A binder at this site on a bacterial DUF1801 domain-containing protein faced a mixed surface. Aromatic and aliphatic side chains offered area to bury, but they lay among serines, glutamines and lysines. Covering such polar groups costs them their water, so the problem was to shield the greasy parts while giving the polar ones new partners.

Target sequence: MVSVDEYLAGTSAPNREALERIRRVIKQSLPDAIEQMSYGIPGFKYQGKYLCGYAAFKNHLSFFPASNAIAELHDELAGYKLSKGTIQFTLDNQIPEPLLVKLLAVRRSEIESKK

Starting binder, a 71-residue minibinder: MSKEYLLRRVRRTARRVLRVGREQGANPDTVKVLINELEQIRAYAENGELEKAREELEDFREDFLGDPDDQ

Predicted complex (target, then binder):
Amino acid sequence: MVSVDEYLAGTSAPNREALERIRRVIKQSLPDAIEQMSYGIPGFKYQGKYLCGYAAFKNHLSFFPASNAIAELHDELAGYKLSKGTIQFTLDNQIPEPLLVKLLAVRRSEIESKK
Amino acid sequence: MSKEYLLRRVRRTARRVLRVGREQGANPDTVKVLINELEQIRAYAENGELEKAREELEDFREDFLGDPDDQ
Repeated sequence: MVSVDEYLAGTSAPNREALERIRRVIKQSLPDAIEQMSYGIPGFKYQGKYLCGYAAFKNHLSFFPASNAIAELHDELAGYKLSKGTIQFTLDNQIPEPLLVKLLAVRRSEIESKK
Repeated sequence: MSKEYLLRRVRRTARRVLRVGREQGANPDTVKVLINELEQIRAYAENGELEKAREELEDFREDFLGDPDDQ
């Protein structure tokens, strides 16, 4: 199984820098979150539950913050291509750190409230 | 390309995602994200948006399966 570090090392330098930024924001926001690889996608668990994932693809990058986070912050995400559980972005239109923090906070609160 | 053909391709792709996820011991919530993407593509096809469904399915297969190989 490829580690998160191995995944990122195999990613192109511009995409790697964008994903490393997201990785840093998550680590800073939730230091207790545990890094994982799942279905070839790097991401984090928090308190044993899925927190988020992130990845680079051929023509875009994606952040996977859980569907309730996207629904709650929908208006702030107007500049991105969205699905129920995915935010697509590009190097020229990355997700700013404050918005990443908000997305993480929604999912964190959801996890903490469910037990 | 027909609606029925697209719906079969979506179903086959979903089965491959589930099979590969089991084989890798993937996090169930990560697999759920991928399945939700495929359900949205299925909805485009059901609603008659066949070109959009086809394009989205090809992007999905490239993004998450690497090779648009039907099994």

All structures and outcomes here were computed, and none came from an assay. Each round mutated the best binder so far, called the parent, and was compared with it.

At the start, binder Val17 and Val20 in helix 1, Ala26 in the following loop and Leu34 in helix 2 gathered around target Tyr39. Helix 2 also reached target Tyr50 and Phe64, while helix 3 met target Phe57, Lys58 and Lys81. Both chains had a Phe64, and the two touched.

## Round 1: positions 17 and 29

Valine 17 went to isoleucine and aspartate 29 to serine. Predicted affinity declined from the parent's. Val17 had rested against target Tyr39, and Asp29, in helix 2, against target Tyr50. The variant could not be placed reliably, so whether added bulk or lost charge mattered remained unknown.

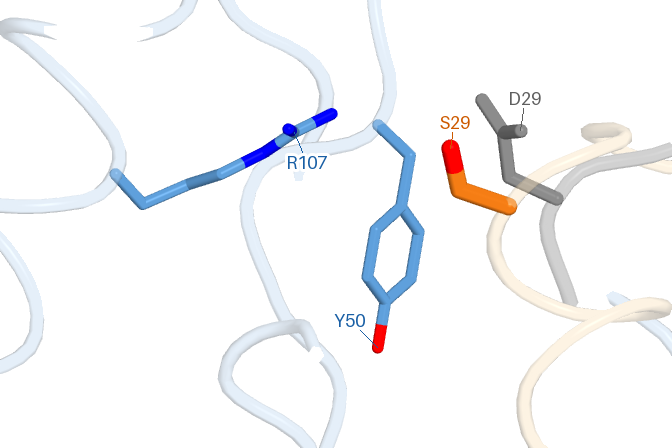
Aspartate 29 to serine near target Tyr50 and Arg107, with the old side chain gray, the new one orange and target residues blue. Throughout, dashed lines are the polar contacts of just the one model drawn; the text follows the consensus of the predictions, so the two can differ.

## Round 2: positions 30 and 62

Threonine 30 became proline and glutamate 62 became aspartate. Modelled binding went down. Thr30 had hydrogen-bonded to target Ser38, and Glu62 in helix 3 had paired with target Lys58. Proline has no hydroxyl and aspartate has less reach, so either contact may have suffered, though the new pose was too uncertain to tell.

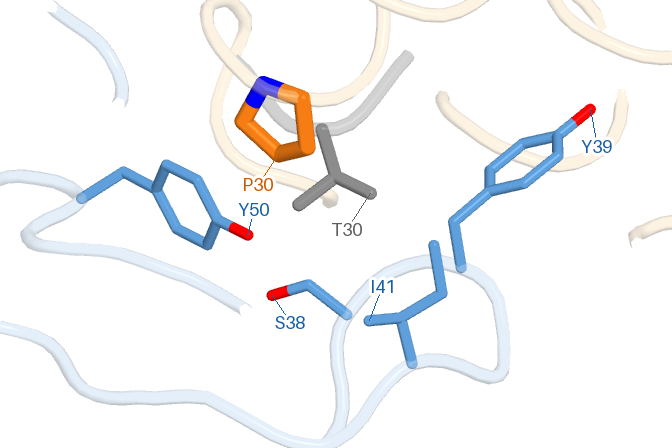
Threonine 30 to proline near target Ser38, Tyr39, Ile41 and Tyr50.

## Round 3: positions 34 and 64

With leucine 34 to alanine and phenylalanine 64 to tyrosine, the variant was expected to bind worse. Leu34 had leaned on target Tyr39, and binder Phe64 on target Ile41, Phe57 and Phe64. No trustworthy pose emerged. Removing nonpolar surface and bringing a hydroxyl into a greasy patch were both plausible costs.

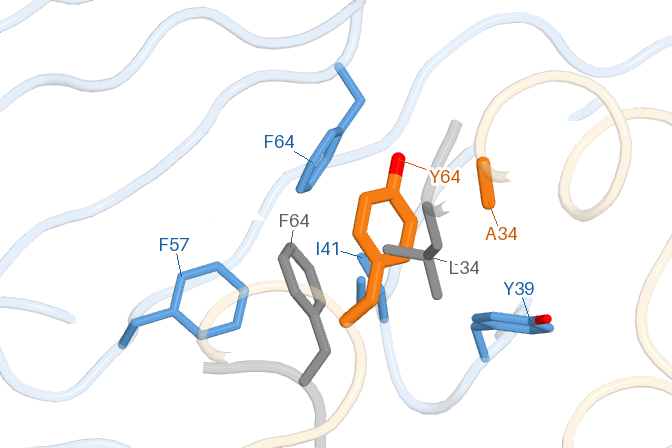
Phenylalanine 64 to tyrosine and leucine 34 to alanine, with target Tyr39, Ile41, Phe57 and Phe64.

## Round 4: positions 27 and 33

Asparagine 27 went to aspartate and valine 33 to isoleucine. Predicted affinity improved on the parent's. In the loop, Asp27 kept the hydrogen bonds to target Gln36 and, through the backbone, Ser38, while its charge added a salt bridge to target Lys45. In helix 2, Ile33 still met target Phe64 and now reached Tyr50 too. Either could have helped, and both were carried forward.

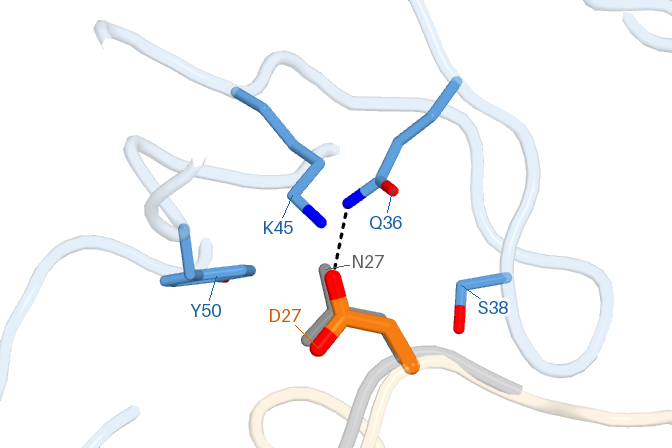
Asparagine 27 to aspartate with target Gln36, Ser38, Lys45 and Tyr50.

## Round 5: positions 17 and 34

Valine 17 became threonine and leucine 34 became phenylalanine. Computed binding dropped sharply. Both original side chains had lain against target Tyr39. The variant's placement was unresolved, but a polar hydroxyl or an oversized ring could have disturbed that nonpolar cradle.

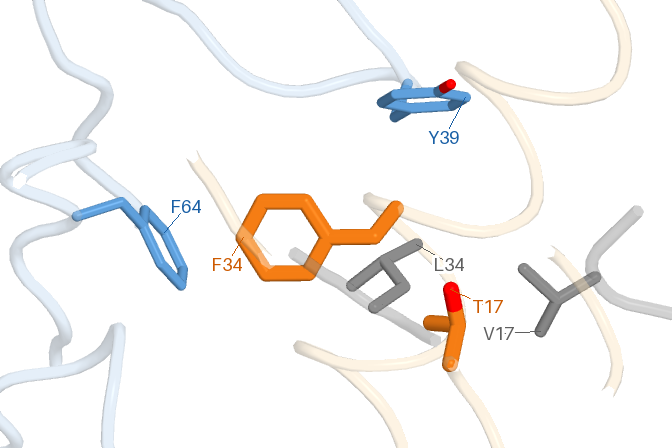
Leucine 34 to phenylalanine and valine 17 to threonine, with target Tyr39 and Phe64.

## Round 6: positions 27 and 33

Aspartate 27 to tyrosine and isoleucine 33 to tyrosine gave a variant expected to bind far worse. Tyrosine could not reproduce Asp27's salt bridge to target Lys45, and might not have fitted where Ile33 met target Tyr50 and Phe64. Without a dependable pose, these remained guesses.

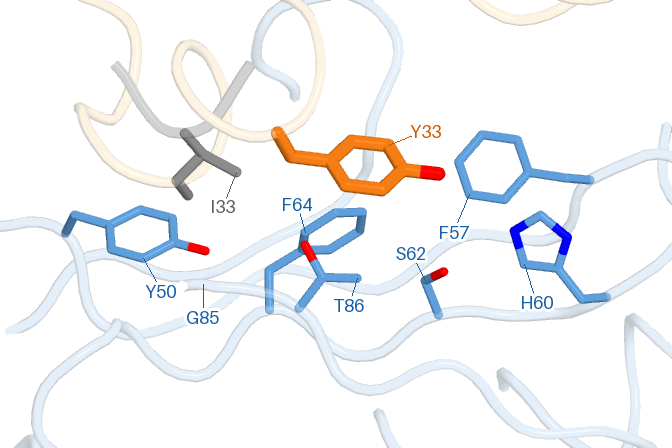
Isoleucine 33 to tyrosine amid target residues including Tyr50, Phe64 and Gly85.

## Round 7: positions 30 and 59

Threonine 30 went to phenylalanine and aspartate 59 to glutamate. Predicted affinity rose far above the parent's. Phe30 gave up the hydrogen bond to target Ser38 and nestled among target Tyr39, Ile41, Tyr50 and Phe64, natural company for an aromatic ring. In helix 3, Asp59 had lacked a stable partner, whereas the longer Glu59 formed a salt bridge with target Lys81 and a hydrogen bond with Gln88.

Elsewhere, binder Asp29 paired with target Arg107, Asp27 met target Tyr50, and Ile33 met target Gly85. The gain could not be divided between the mutations, and both entered the parent.

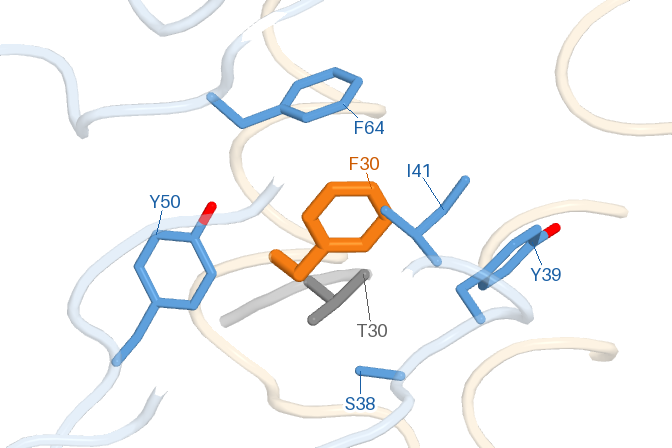
Threonine 30 to phenylalanine with target Ser38, Tyr39, Ile41, Tyr50 and Phe64.

## Round 8: positions 40 and 64

Glutamine 40 became threonine and phenylalanine 64 became valine. Modelled binding fell steeply. In helix 2, Thr40 lost the contact that glutamine had made with target Ser83. Val64 touched target Tyr39 instead of Phe57 and Phe64. Both replacements were probably too short to cover the original surfaces.

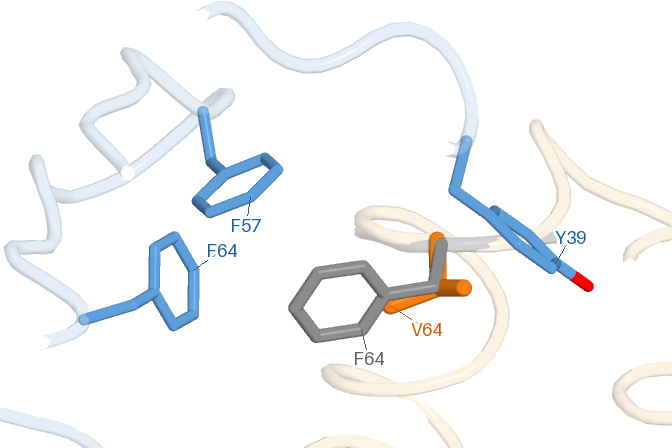
Phenylalanine 64 to valine with target Tyr39, Phe57 and Phe64.

## Round 9: positions 24 and 59

With glutamine 24 to asparagine and glutamate 59 to methionine, the variant was expected to bind about as well, and the parent stayed. Gln24, in helix 1, had only grazed target Met1, Tyr39 and Gly40, and Asn24 made no lasting contact. Met59 merely brushed target His60, Lys81 and Gln88. Glutamate's bonds there therefore looked dispensable, perhaps because such pairs barely repay the cost of shedding water.

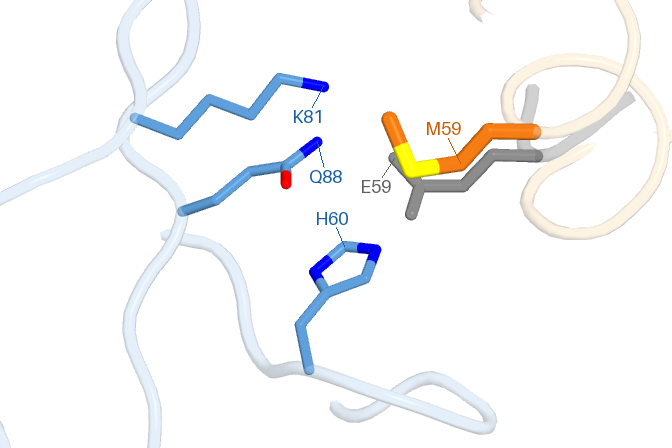
Glutamate 59 to methionine with target His60, Lys81 and Gln88.

## Round 10: positions 20 and 40

Valine 20 went to isoleucine and glutamine 40 to glutamate. Predicted affinity improved over the parent's. Ile20 stayed on target Tyr39 with more nonpolar surface to offer. Glu40 kept contact with target Ser83, extended it to Lys84 and hydrogen-bonded to that lysine's backbone, a suitable partner for a carboxylate. Binder Phe64 also gained a backbone hydrogen bond to target Tyr39, and Ile33 exchanged target Tyr50 for Ala66. The mutations were kept together, their separate effects unknown.

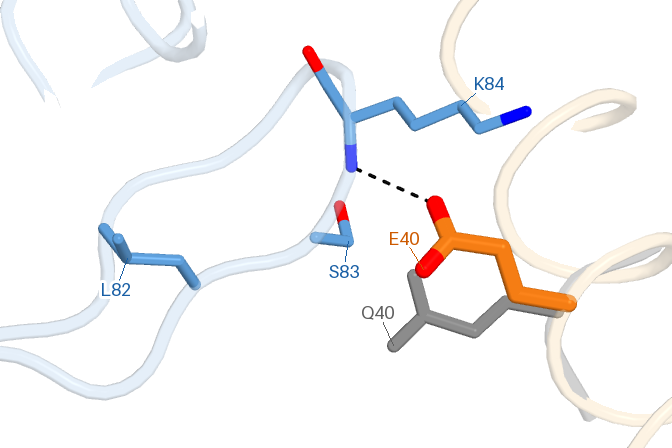
Glutamine 40 to glutamate with target Leu82, Ser83 and Lys84.

## Round 11: positions 20 and 63

Isoleucine 20 became leucine and aspartate 63 became phenylalanine. Computed binding went down. The differently branched Leu20 hardly reached target Tyr39. In helix 3, Phe63 still lay on target Phe57 but lost aspartate's hydrogen bond to His60. Binder Asp27 and Glu40 also lost their hydrogen bonds to target Ser38 and Lys84, respectively, and new backbone bonds to target Tyr39 and Tyr50 apparently did not compensate.

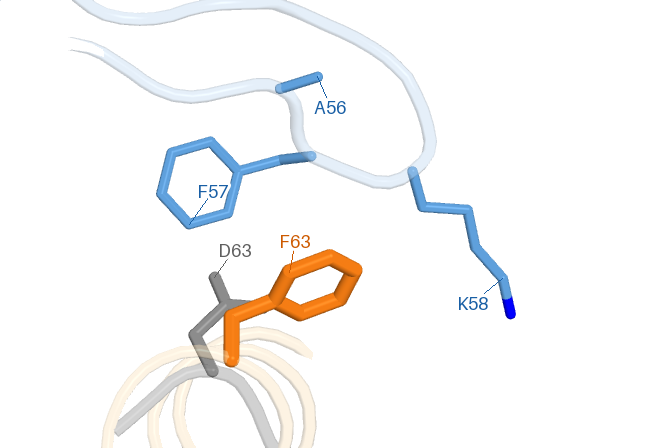
Aspartate 63 to phenylalanine near target Ala56, Phe57 and Lys58, with the old binder laid onto the new pose.

## Round 12: positions 24 and 43

Glutamine 24 to leucine and alanine 43 to glutamate gave a variant expected to bind much like the parent, which was retained. Leu24 settled against target Tyr39, while position 43 in helix 2 stayed clear of the target. With round 9, this suggested that position 24 was a tolerant edge site.

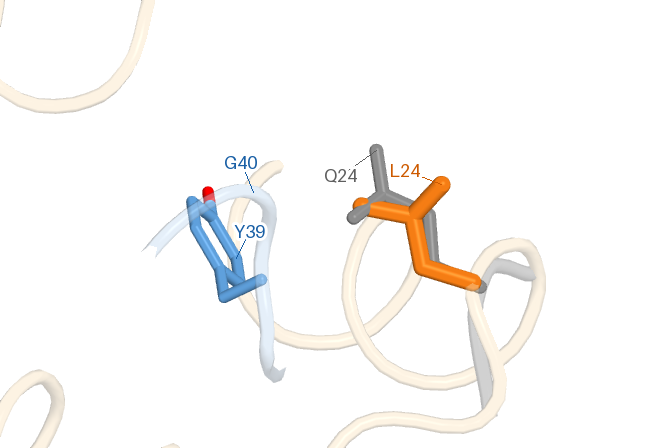
Glutamine 24 to leucine with target Tyr39 and Gly40.

## Round 13: positions 26 and 40

Alanine 26 went to valine and glutamate 40 to asparagine. Predicted affinity fell far below the parent's. Val26 touched target Ser38 as well as Tyr39, but neighbouring Asp27 lost its backbone hydrogen bond to Ser38, possibly through crowding. The shorter Asn40 only skimmed target Ser83 and no longer held Lys84. Binder Glu59 also parted from target Lys81.

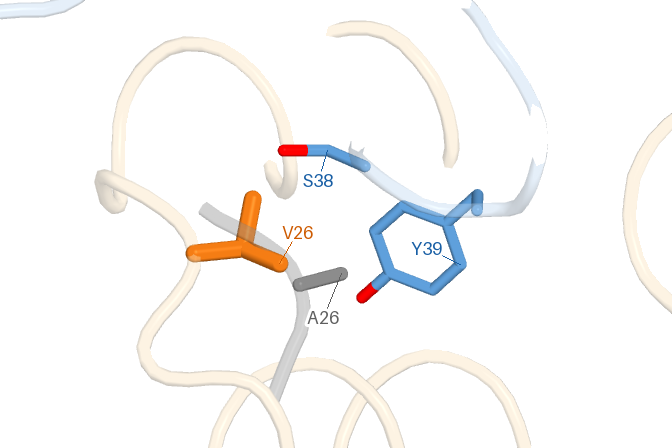
Alanine 26 to valine with target Ser38 and Tyr39.

## Round 14: positions 26 and 37

Alanine 26 became glutamate and glutamate 37 became glutamine. Modelled binding dropped heavily. Glu26 lay against target Ser38 and Tyr39 and hydrogen-bonded to the latter's backbone, yet the backbone bonds from binder Asp27 to target Ser38 and binder Phe64 to target Tyr39 disappeared. Position 37, in helix 2, just grazed target Ser83 and Thr86 before and after. As in round 13, the loop may have lacked room, although neither round changed position 26 alone.

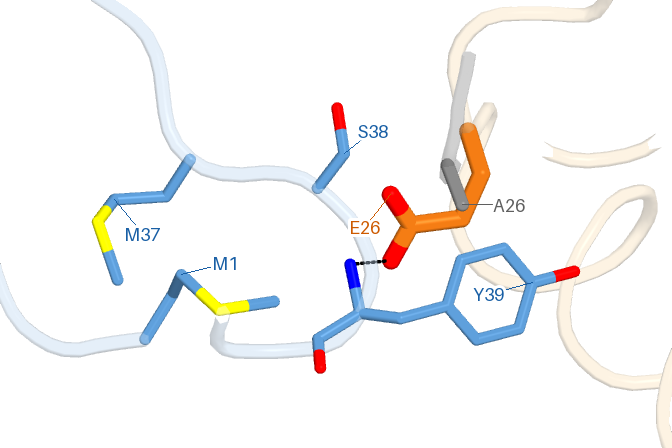
Alanine 26 to glutamate with target Met1, Met37, Ser38 and Tyr39.

## Round 15: positions 30 and 37

With phenylalanine 30 to asparagine and glutamate 37 to methionine, the variant was expected to bind far worse. The binder shifted. Asn30 left the aromatic cluster to hydrogen-bond with target His60, Ser62 and Gln88, while Met37 moved onto target Tyr39 and Tyr50. Binder Asp27 lost target Ser38 and Tyr50, and Asp29 lost target Arg107. The new contacts seemed a poor substitute for the original arrangement.

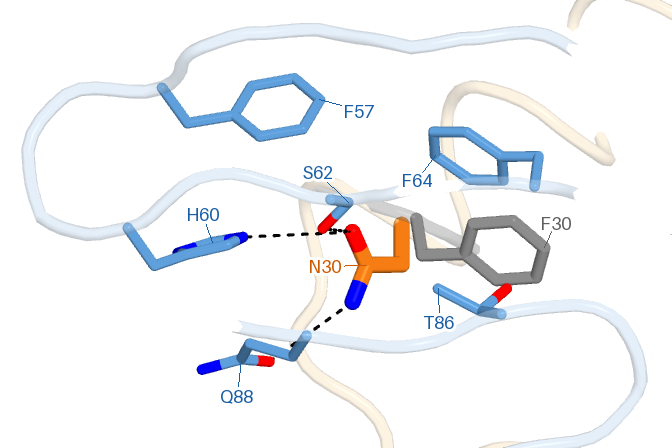
Phenylalanine 30 to asparagine near target His60, Ser62, Phe64 and Gln88, with the old binder laid onto the new pose.

## Round 16: positions 21 and 37

Glycine 21 went to alanine and glutamate 37 to asparagine. Predicted affinity stayed level with the parent's, so neither was kept. In helix 1, Ala21 turned a glancing contact with target Tyr39 into packing. Asn37 scarcely touched target Ser83, and binder Asn36 regained contact with target Lys84. These small adjustments apparently added little.

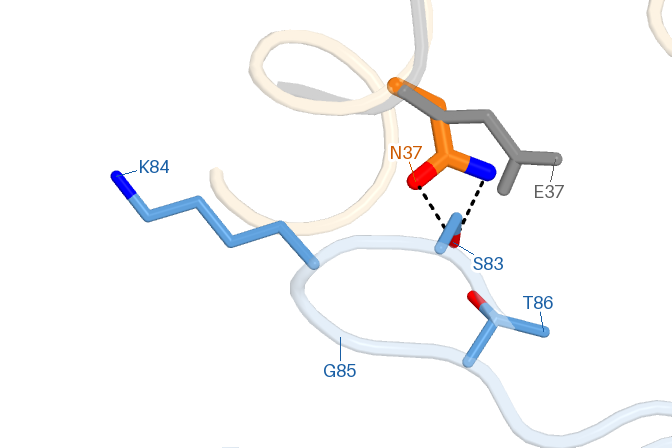
Glutamate 37 to asparagine with target Ser83, Lys84, Gly85 and Thr86.

## What the target wanted

The best design came from round 10. It carried Ile20, Asp27, Phe30, Ile33, Glu40 and Glu59, had a confidently modelled interface and was predicted to bind far better than the start.

Final binder: MSKEYLLRRVRRTARRVLRIGREQGADPDFVKILINELEEIRAYAENGELEKAREELEEFREDFLGDPDDQ

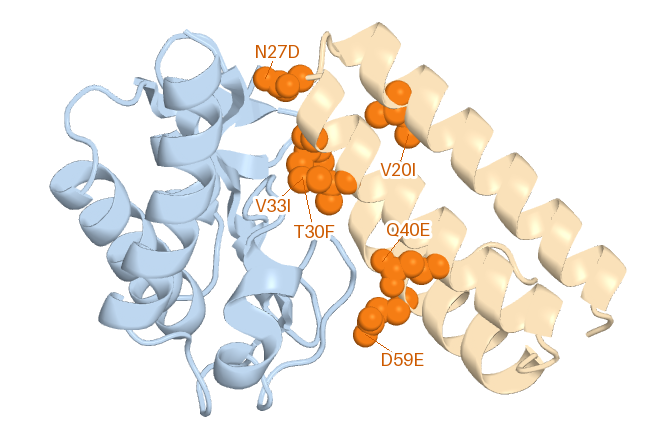
The final complex, with the target pale blue, the binder pale orange and side chains that differ from the start as orange spheres.

Because mutations came in pairs, preferences at single positions remained inferences. The predictions favored a nonpolar core: binder Phe30 among target Tyr39, Ile41, Tyr50 and Phe64, binder Phe64 against target Ile41, Phe57 and Phe64, and a mid-sized aliphatic Ile33 alongside. Around target Tyr39, they favored binder Val17, Ile20, Leu34 and a small Ala26.

At the rim, they favored acidic side chains: binder Asp27 with its backbone bond to target Ser38, Asp29 at target Arg107, a long Glu40 reaching the backbone of target Lys84, Glu62 at target Lys58 and Asp63 at target His60. Binder positions 21, 24, 37, 43 and 59 each accepted some substitution with little predicted change.

The models argued against enlarging binder position 26, shortening 40, placing tyrosines at 27 and 33, resizing Leu34 or replacing either core phenylalanine. Extra contacts were no safeguard when existing ones gave way, and every variant seen to lose the bond from binder Asp27 to target Ser38 was predicted to bind worse.